# Mutating a nanobody against bacterial thioredoxin

The starting design was a 116-residue nanobody modelled against bacterial thioredoxin, a small redox protein.

Target sequence: MASGVIEVKDATFKDEVLDATEPVLVDFWAEWCGPCRMMAPVVEQMAQAYSGKMKVAKLNVDENPESASAYGVMSIPTLILFKGGKAVERFVGFRPKQELARLVDAKL

Starting nanobody: QLQLVESGGGLVQAGGSLRLSCTASGSIALMGWFRQGPGKEREFVAVIYWSDGSTYYVDSVKGRFTISRDNAKNTLYLQMNSLKSEDTAVYYCAAGRGPYSLLRYWGKGTRVTVSS

A model of the two together, with the target as the first chain:
């Protein structure tokens, strides 16, 4: 498993995402989703690039439906940036690292 | 309203085979199988993309299970061979209307029991 990406579940979402003092980018994914698998290395690169600046997490929507429902995730991959316990931006669909980084920087 | 109806579950001895079916009442883009064993969480088994027929399986069933479809009958199949006691579960058919939409439509499940 990539060293910088934290796996979160419905049971740990509050502690790991909502109560975090740093911004948290959460990747909502599923094992069957081809574009999610393409997104995985991008998410790992983001975790490395933003070490100390932003926490990067992933959540499997088939195993953790409560969080996906709570934040209106209707398709995958969907990434949601949280700051201060609030969803401040979302990114739907595959994006290359440079594009995702530019969009995230605008909201940090 | 998309409806999914599973069939084909039953009692089978270890090493045996079963074929599950699931008929969808409407348009679909992605269908698959999940299962929930006694005291366990629901887990992914296999999926097939309706447009191109591409498939994906969880590692524990590769080589033993085959997912397939019949477009004319709007029916999903799961051929389960070399069954093991750990395959005992309620098997659920699931579907999405878009290739990357969450699987929002679920059947009621069909029980598979593998006895030693």
């Amino acid at each position: 498993m990539a060293s910088g990406v934290i796996e979160v579940k419905d049971a740990t979402f509050k502690d790991e995402v909502l109560d975090a003092t740093e911004p948290v980018l959460v990747d909502f994914w599923a094992e069957w989703c081809g574009p999610c698998r393409m997104m995985a290395p991008v998410v790992e690169q983001m975790a490395q690039a933003y070490s100390g600046k932003m926490k990067v997490a992933k959540l499997n929507v088939d195993e953790n439906p409560e969080s996906a429902s709570a934040y209106g995730v209707m398709s995958i991959p969907t990434l949601i940036l949280f700051k201060g316990g609030k969803a401040v931006e979302r990114f739907v669909g595959f994006r290359p690292k440079q594009e995702l980084a530019r969009l995230v920087d605008a909201k940090l | 309203q998309l409806q999914l109806v599973e069939s084909g579950g039953g009692l089978v001895q270890a090493g045996g085979s079963l074929r599950l079916s699931c008929t969808a009442s409407g348009s679909i883009a992605l269908m698959g199988w999940f299962r929930q064993g006694p005291g366990k969480e629901r887990e992914f088994v296999a999926v097939i993309y309706w447009s191109d027929g591409s498939t994906y399986y969880v590692d524990s069933v590769k080589g033993r299970f085959t997912i397939s479809r019949d477009n004319a009958k709007n029916t999903l199949y799961l051929q389960m061979n070399s069954l093991k006691s750990e395959d005992t579960a309620v098997y659920y058919c699931a579907a999405g209307r878009g290739p990357y939409s969450l699987l929002r439509y679920w059947g009621k499940g069909t029980r598979v029991t593998v006895s030693s």

Residues are numbered sequentially along each chain, not by an antibody scheme. All structures and binding changes described here are computational predictions rather than experimental observations.

The nanobody gathered Leu30, Phe44, Val47, Tyr56 and Leu103 around target Trp32, a loop residue whose backbone formed a hydrogen bond with binder Tyr49. Along another target loop, binder Tyr100 and Leu102 made backbone-to-backbone hydrogen bonds with Ile76 and Met74, respectively. Binder Phe34 rested against target Asp62, and binder Arg104 against target Met74.

## Step 1: Ser101→Asn

Ser101→Asn weakened predicted binding relative to the starting design. Serine had only grazed target Trp32, Met74 and Ser75, yet with asparagine the nanobody could not be placed reliably. Such light contacts do not explain the loss, and the mutation was dropped.

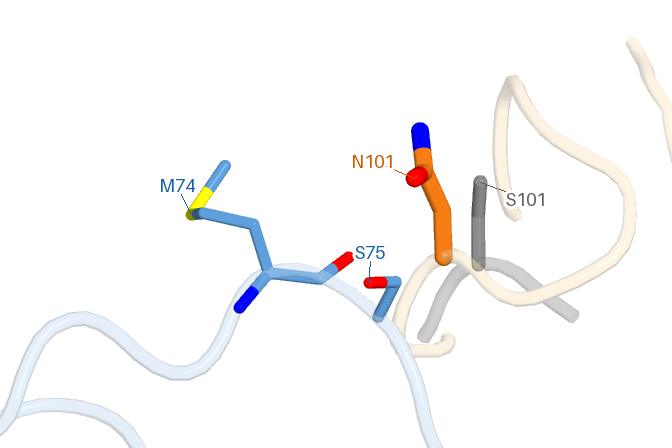
Ser101→Asn, with the old side chain in gray, the new one in orange, and target Met74 and Ser75 in blue. The close-ups each come from a single predicted structure, whose polar contacts are dashed; some don't hold up in repeat predictions, and the text doesn't count them.

## Step 2: Tyr56→His

With Tyr56→His, modelled binding stayed about where it was. Tyrosine had lain against target Glu31, Trp32 and Arg37. Histidine's flat ring might substitute for it, but the variant's pose was too uncertain to confirm this. The starting design remained the best so far.

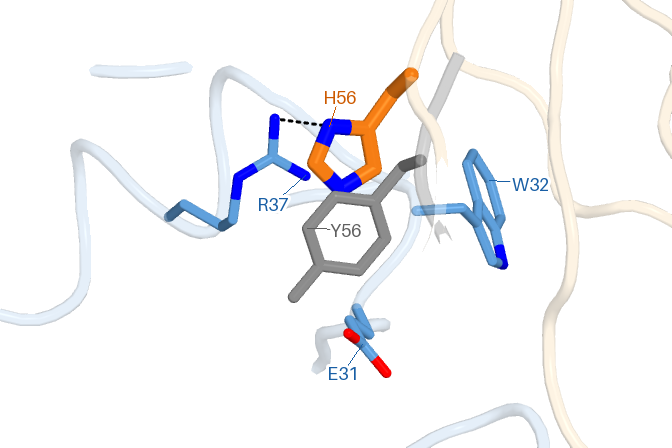
Tyr56→His beside target Glu31, Trp32 and Arg37.

## Step 3: Tyr49→Trp

The binding prediction for Tyr49→Trp was a large gain. Tyrosine had hydrogen-bonded to the backbone of target Trp32, whereas tryptophan packed against that residue. Elsewhere, binder Arg42 gained a hydrogen bond to the backbone of target Asp62.

The broader indole ring probably buried more nonpolar surface, which can outweigh a hydrogen bond that competes with water, and the Arg42 contact may have helped too. This variant became the best design so far.

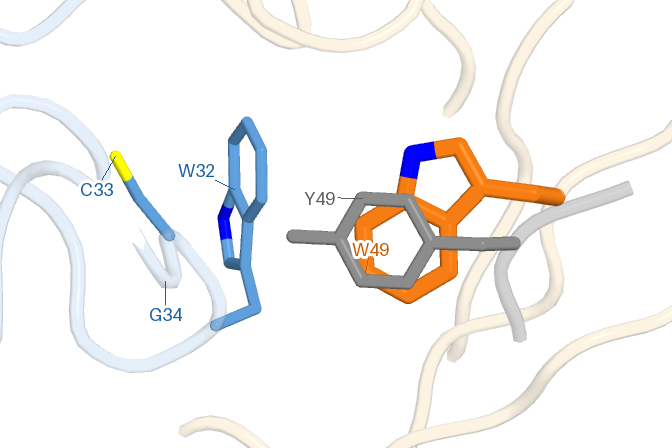
Tyr49→Trp with target Trp32, Cys33 and Gly34.

## Step 4: Leu30→Met

Leu30→Met reduced computed binding compared with the Trp49 design. Both side chains rested on target Trp32, so the contacts alone do not explain the difference. Methionine is more flexible than leucine and may have paid more to be held still. Leucine stayed.

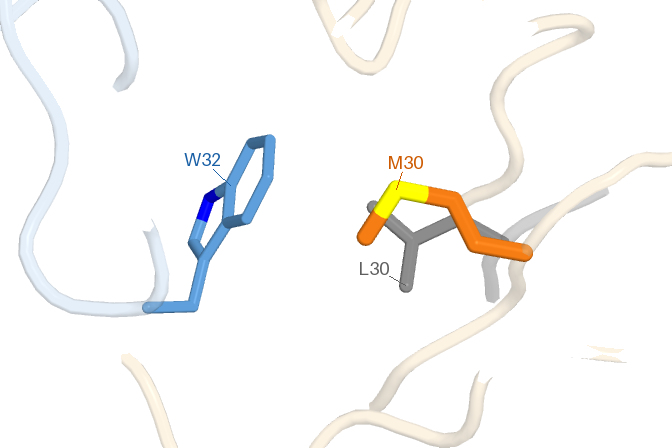
Leu30→Met next to target Trp32.

## Step 5: Ser101→Asn, with Trp49 in place

When Ser101→Asn was made in the Trp49 design, predicted binding was essentially unchanged, and the mutation was not kept. Asparagine brushed target Trp32, Met74 and Ser75 just as serine had. The contrast with step 1 suggests that Trp49 made the interface more tolerant: a mutation's effect can depend on the design that receives it.

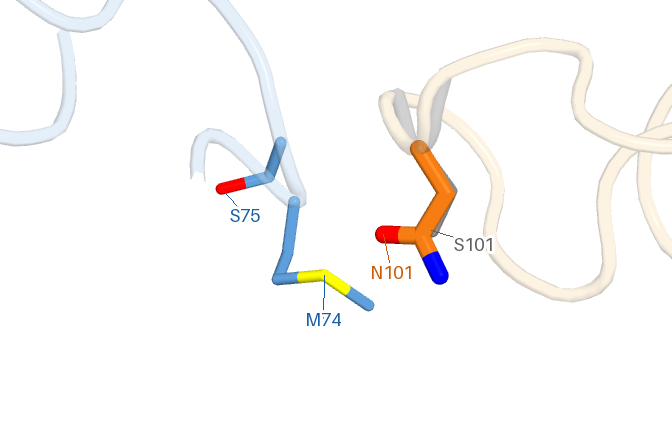
Ser101→Asn near target Met74 and Ser75.

## Step 6: Leu102→Trp

For Leu102→Trp, the computed result was a large loss of binding. Leucine had nestled among target Val61, Val73, Met74 and Ser75 while its backbone bonded to that of Met74. The variant had no dependable pose and was discarded. Tryptophan was probably too bulky to fit while the two backbones stayed paired.

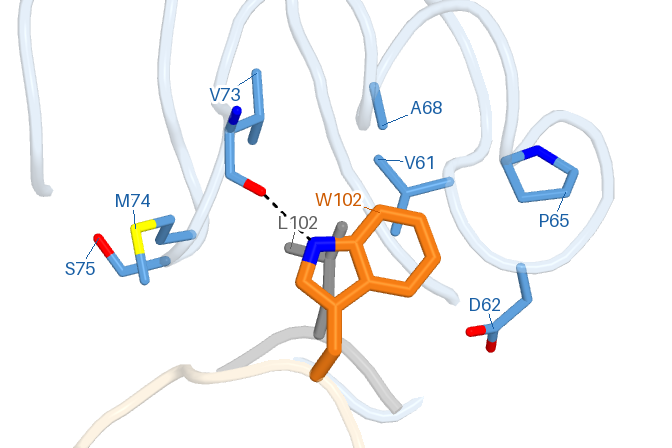
Leu102→Trp among target Val61, Asp62, Pro65, Ala68, Val73, Met74 and Ser75.

## Step 7: Leu103→His

Leu103→His was predicted to weaken binding. Histidine kept leucine's contact with target Trp32, but its neighbours adjusted: binder Leu102 traded packing against target Met74 for Ile76, and binder Arg104 settled against Met74. A more polar ring may have suited Trp32 less well and disturbed the adjoining loop. Leucine was retained.

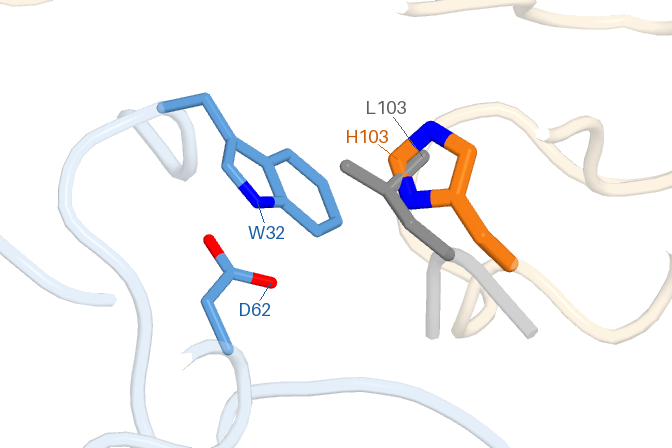
Leu103→His with target Trp32 and Asp62.

## Step 8: Leu103→Val

With Leu103→Val, modelled binding became far worse. Leucine had reached target Trp32, while the valine variant could not be positioned with confidence and was set aside. Valine is also hydrophobic, but it is shorter and branches nearer the backbone, suggesting that reach and shape mattered here.

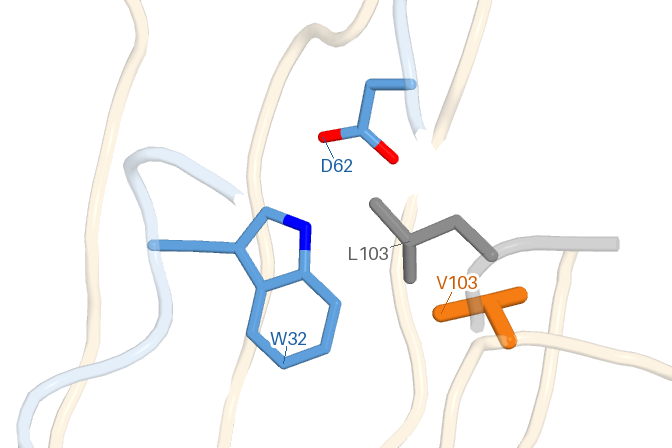
Leu103→Val with target Trp32 and Asp62.

## Step 9: Leu103→Pro

The prediction for Leu103→Pro was a large loss of binding. No trustworthy pose showed what replaced leucine's contact with target Trp32. Proline has little reach and restricts the backbone, so it may also have distorted the neighbouring hydrogen bond between binder Leu102 and target Met74. Leucine again stayed.

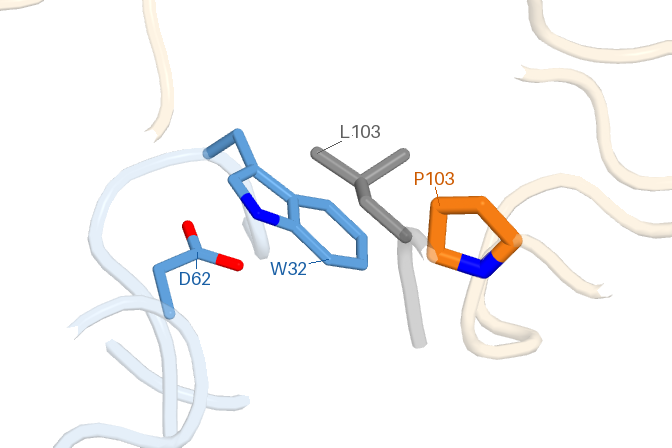
Leu103→Pro with target Trp32 and Asp62.

## Step 10: Leu102→Asn

Leu102→Asn sharply weakened predicted binding and left the nanobody's placement uncertain. Asparagine is close to leucine in size, but its amide needs hydrogen-bond partners. The nonpolar side chains of target Val61, Val73 and Met74, which leucine had touched, probably offered it little in exchange for lost water. The mutation was rejected.

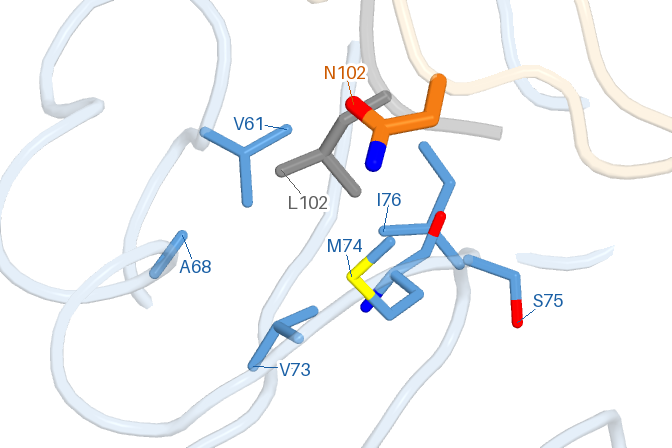
Leu102→Asn, with the variant laid onto the earlier design's pose, among target Val61, Ala68, Val73, Met74, Ser75 and Ile76.

## Step 11: Tyr100→Ser

When it came to Tyr100→Ser, computed binding got worse. Tyrosine had leaned on target Pro35, in a helix, and paired its backbone with target Ile76. Serine instead hydrogen-bonded to the backbone of target Met74, while binder Leu102 lost its own backbone bond to that residue. The new polar contact apparently did not repay these losses, so tyrosine remained.

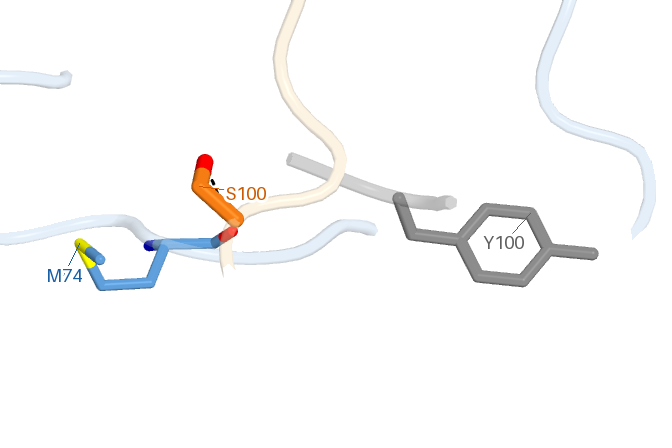
Tyr100→Ser beside target Met74, with the old binder laid onto the new pose.

## Step 12: Tyr56→Met

The modelled outcome for Tyr56→Met was a loss of binding. In the best design so far, tyrosine touched target Trp32 and Arg37, whereas methionine held only Trp32. A flat ring may bridge these residues better than a flexible chain, which would also fit the tolerance of histidine. Methionine was not carried forward.

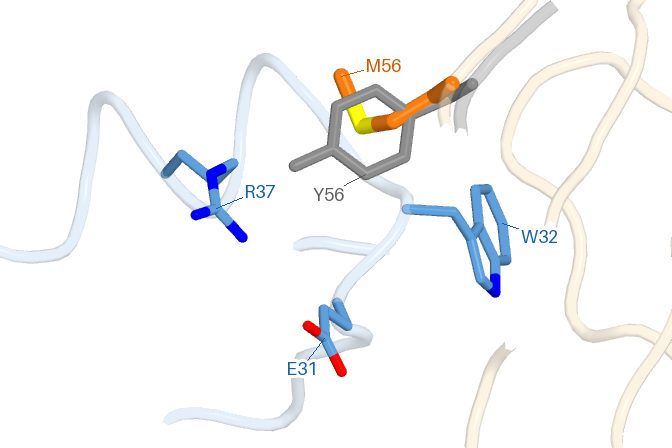
Tyr56→Met beside target Glu31, Trp32 and Arg37.

## Step 13: Leu102→Val

Leu102→Val improved predicted binding. Valine gave up leucine's contact with target Ser75 but kept those with Val61, Val73 and Met74, along with the backbone hydrogen bond to Met74.

No added contact accounts for the gain. Valine favors an extended backbone, which may have supported pairing with the target loop, and its smaller hydrophobic side chain may have fitted with less strain. The variant carrying Trp49 and Val102 became the best design so far.

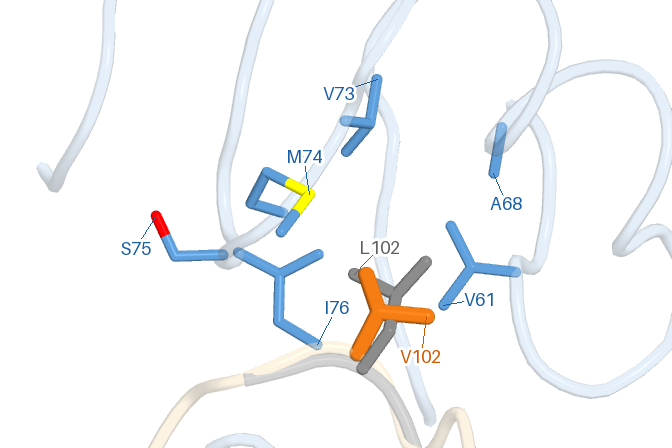
Leu102→Val among target Val61, Ala68, Val73, Met74, Ser75 and Ile76.

## Step 14: Arg104→Asn

With Arg104→Asn, expected binding stayed about level with the best design so far. Arginine by now only skimmed target Met74, and asparagine made no lasting contact with the target. Neither length nor positive charge seemed important at this edge of the interface. Arginine was left in place.

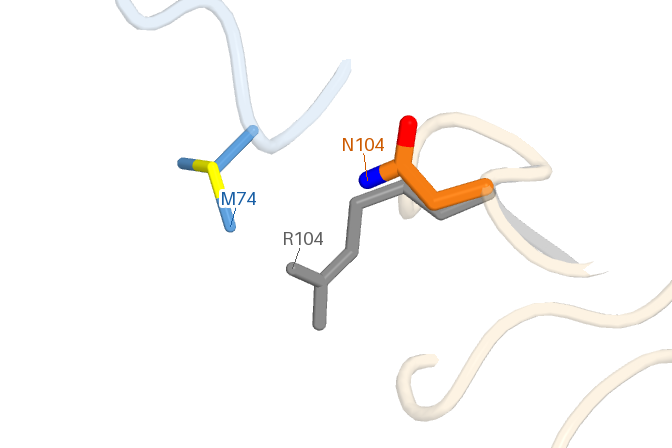
Arg104→Asn near target Met74.

## Step 15: Tyr56→Glu

The computed verdict on Tyr56→Glu was a large loss of binding. Tyrosine had covered target Glu31, Trp32 and Arg37, but the pose shifted and glutamate met target Pro96 instead. Losing the ring and bringing a negative charge near Glu31 may have outweighed any attraction to Arg37. Tyrosine was kept.

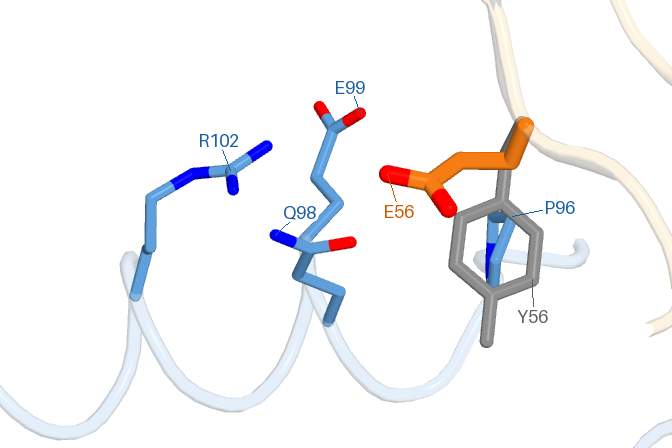
Tyr56→Glu with target Pro96, Gln98, Glu99 and Arg102, with the old binder laid onto the new pose.

## Step 16: Val47→Trp

Val47→Trp greatly weakened modelled binding. Valine had sat against target Trp32, whereas the variant found no convincing placement and was dropped. With binder Phe44, Trp49 and Tyr56 already gathered around Trp32, there was probably no room for another large ring.

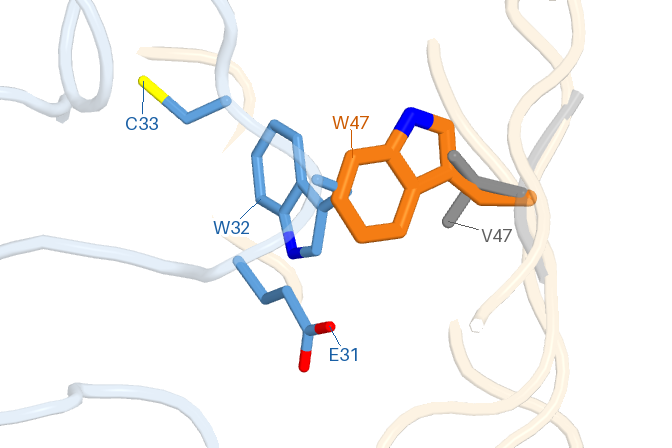
Val47→Trp, with the variant laid onto the earlier design's pose, beside target Glu31, Trp32 and Cys33.

## Step 17: Val102→Tyr

After Val102→Tyr, predicted binding was far worse. Valine's fit against target Val61, Val73 and Met74 gave way to an unreliable pose. As with tryptophan at this position, the likely difficulty was an aromatic side chain too large for the site. Valine stayed.

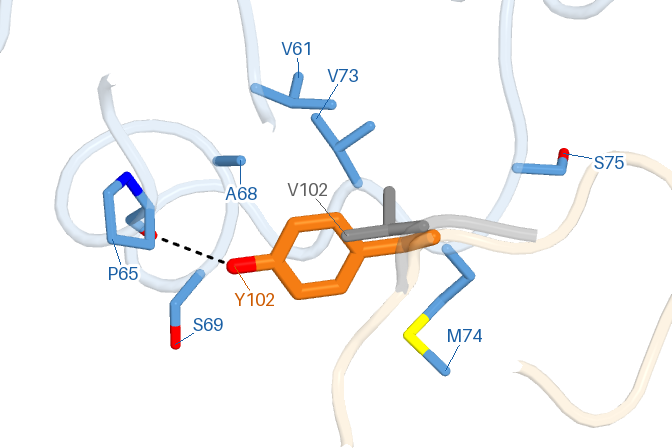
Val102→Tyr among target Val61, Pro65, Ala68, Ser69, Val73, Met74 and Ser75.

## Step 18: Tyr100→Leu

The binding prediction for Tyr100→Leu was a large loss. Tyrosine had contacted target Pro35 and bonded through its backbone to Ile76, but the variant's position was unresolved. Aromatic rings often stack well on proline, which could explain why neither leucine nor serine matched tyrosine. The contacts do not show why leucine cost more, and tyrosine was retained.

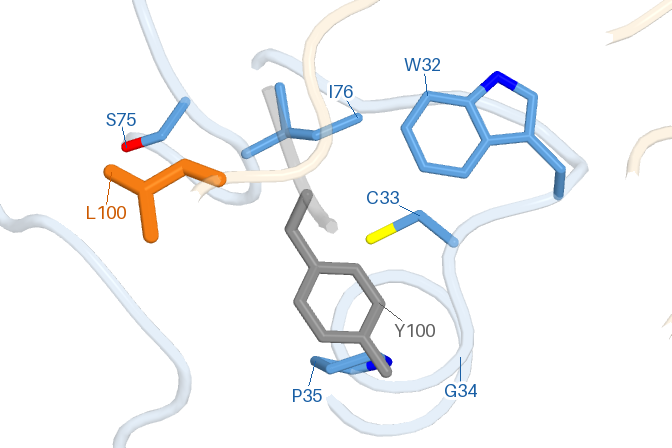
Tyr100→Leu, with the variant laid onto the earlier design's pose, near target Trp32, Cys33, Gly34, Pro35, Ser75 and Ile76.

## The final design

The best design overall carried Tyr49→Trp + Leu102→Val and was predicted to bind far better than the start, with moderate confidence in its modelled interface.

Final nanobody: QLQLVESGGGLVQAGGSLRLSCTASGSIALMGWFRQGPGKEREFVAVIWWSDGSTYYVDSVKGRFTISRDNAKNTLYLQMNSLKSEDTAVYYCAAGRGPYSVLRYWGKGTRVTVSS

It retained the cluster around target Trp32, the backbone pairing with target Met74 and Ile76, and the bond from binder Arg42 to target Asp62. Binder Glu41 formed a salt bridge with target Lys9, although it also lay near the like-charged target Glu63.

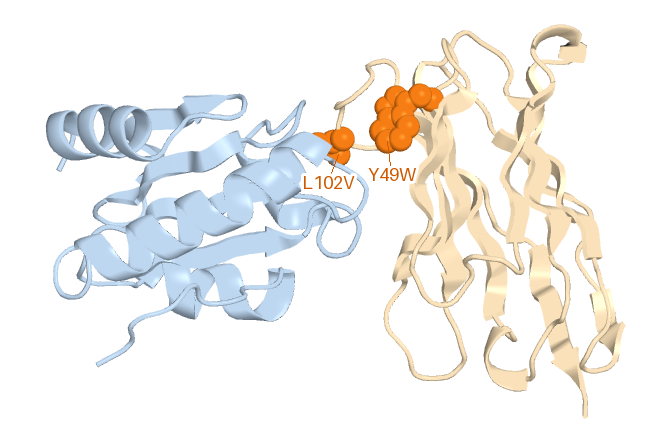
The whole final complex, with the target in pale blue, the binder in pale orange and the side chains changed by Tyr49→Trp + Leu102→Val as orange spheres.

## What this target wants from a binder

The predictions favor a closely fitted hydrophobic surround for target Trp32. On the binder, that meant tryptophan at 49, leucine at 30 and 103, a small valine at 47, and a ring at 56, where tyrosine also reached target Glu31 and Arg37. Binder Phe34 and Phe44 made contacts too, but were never varied.

They also favor backbone pairing with target Met74 and Ile76, supported by an aromatic binder Tyr100 against target Pro35 and a compact nonpolar residue at binder position 102, with valine ahead of leucine. Binder positions 101 and 104 lay at the margin, and asparagine brought no gain at either.

The predictions argue against large rings at 47 or 102, a polar side chain at 102 or 103, shorter residues at 103, methionine at 30 or 56, a negative charge at 56, and removal of the ring at 100. Added bulk paid off only at 49, so size is best judged position by position.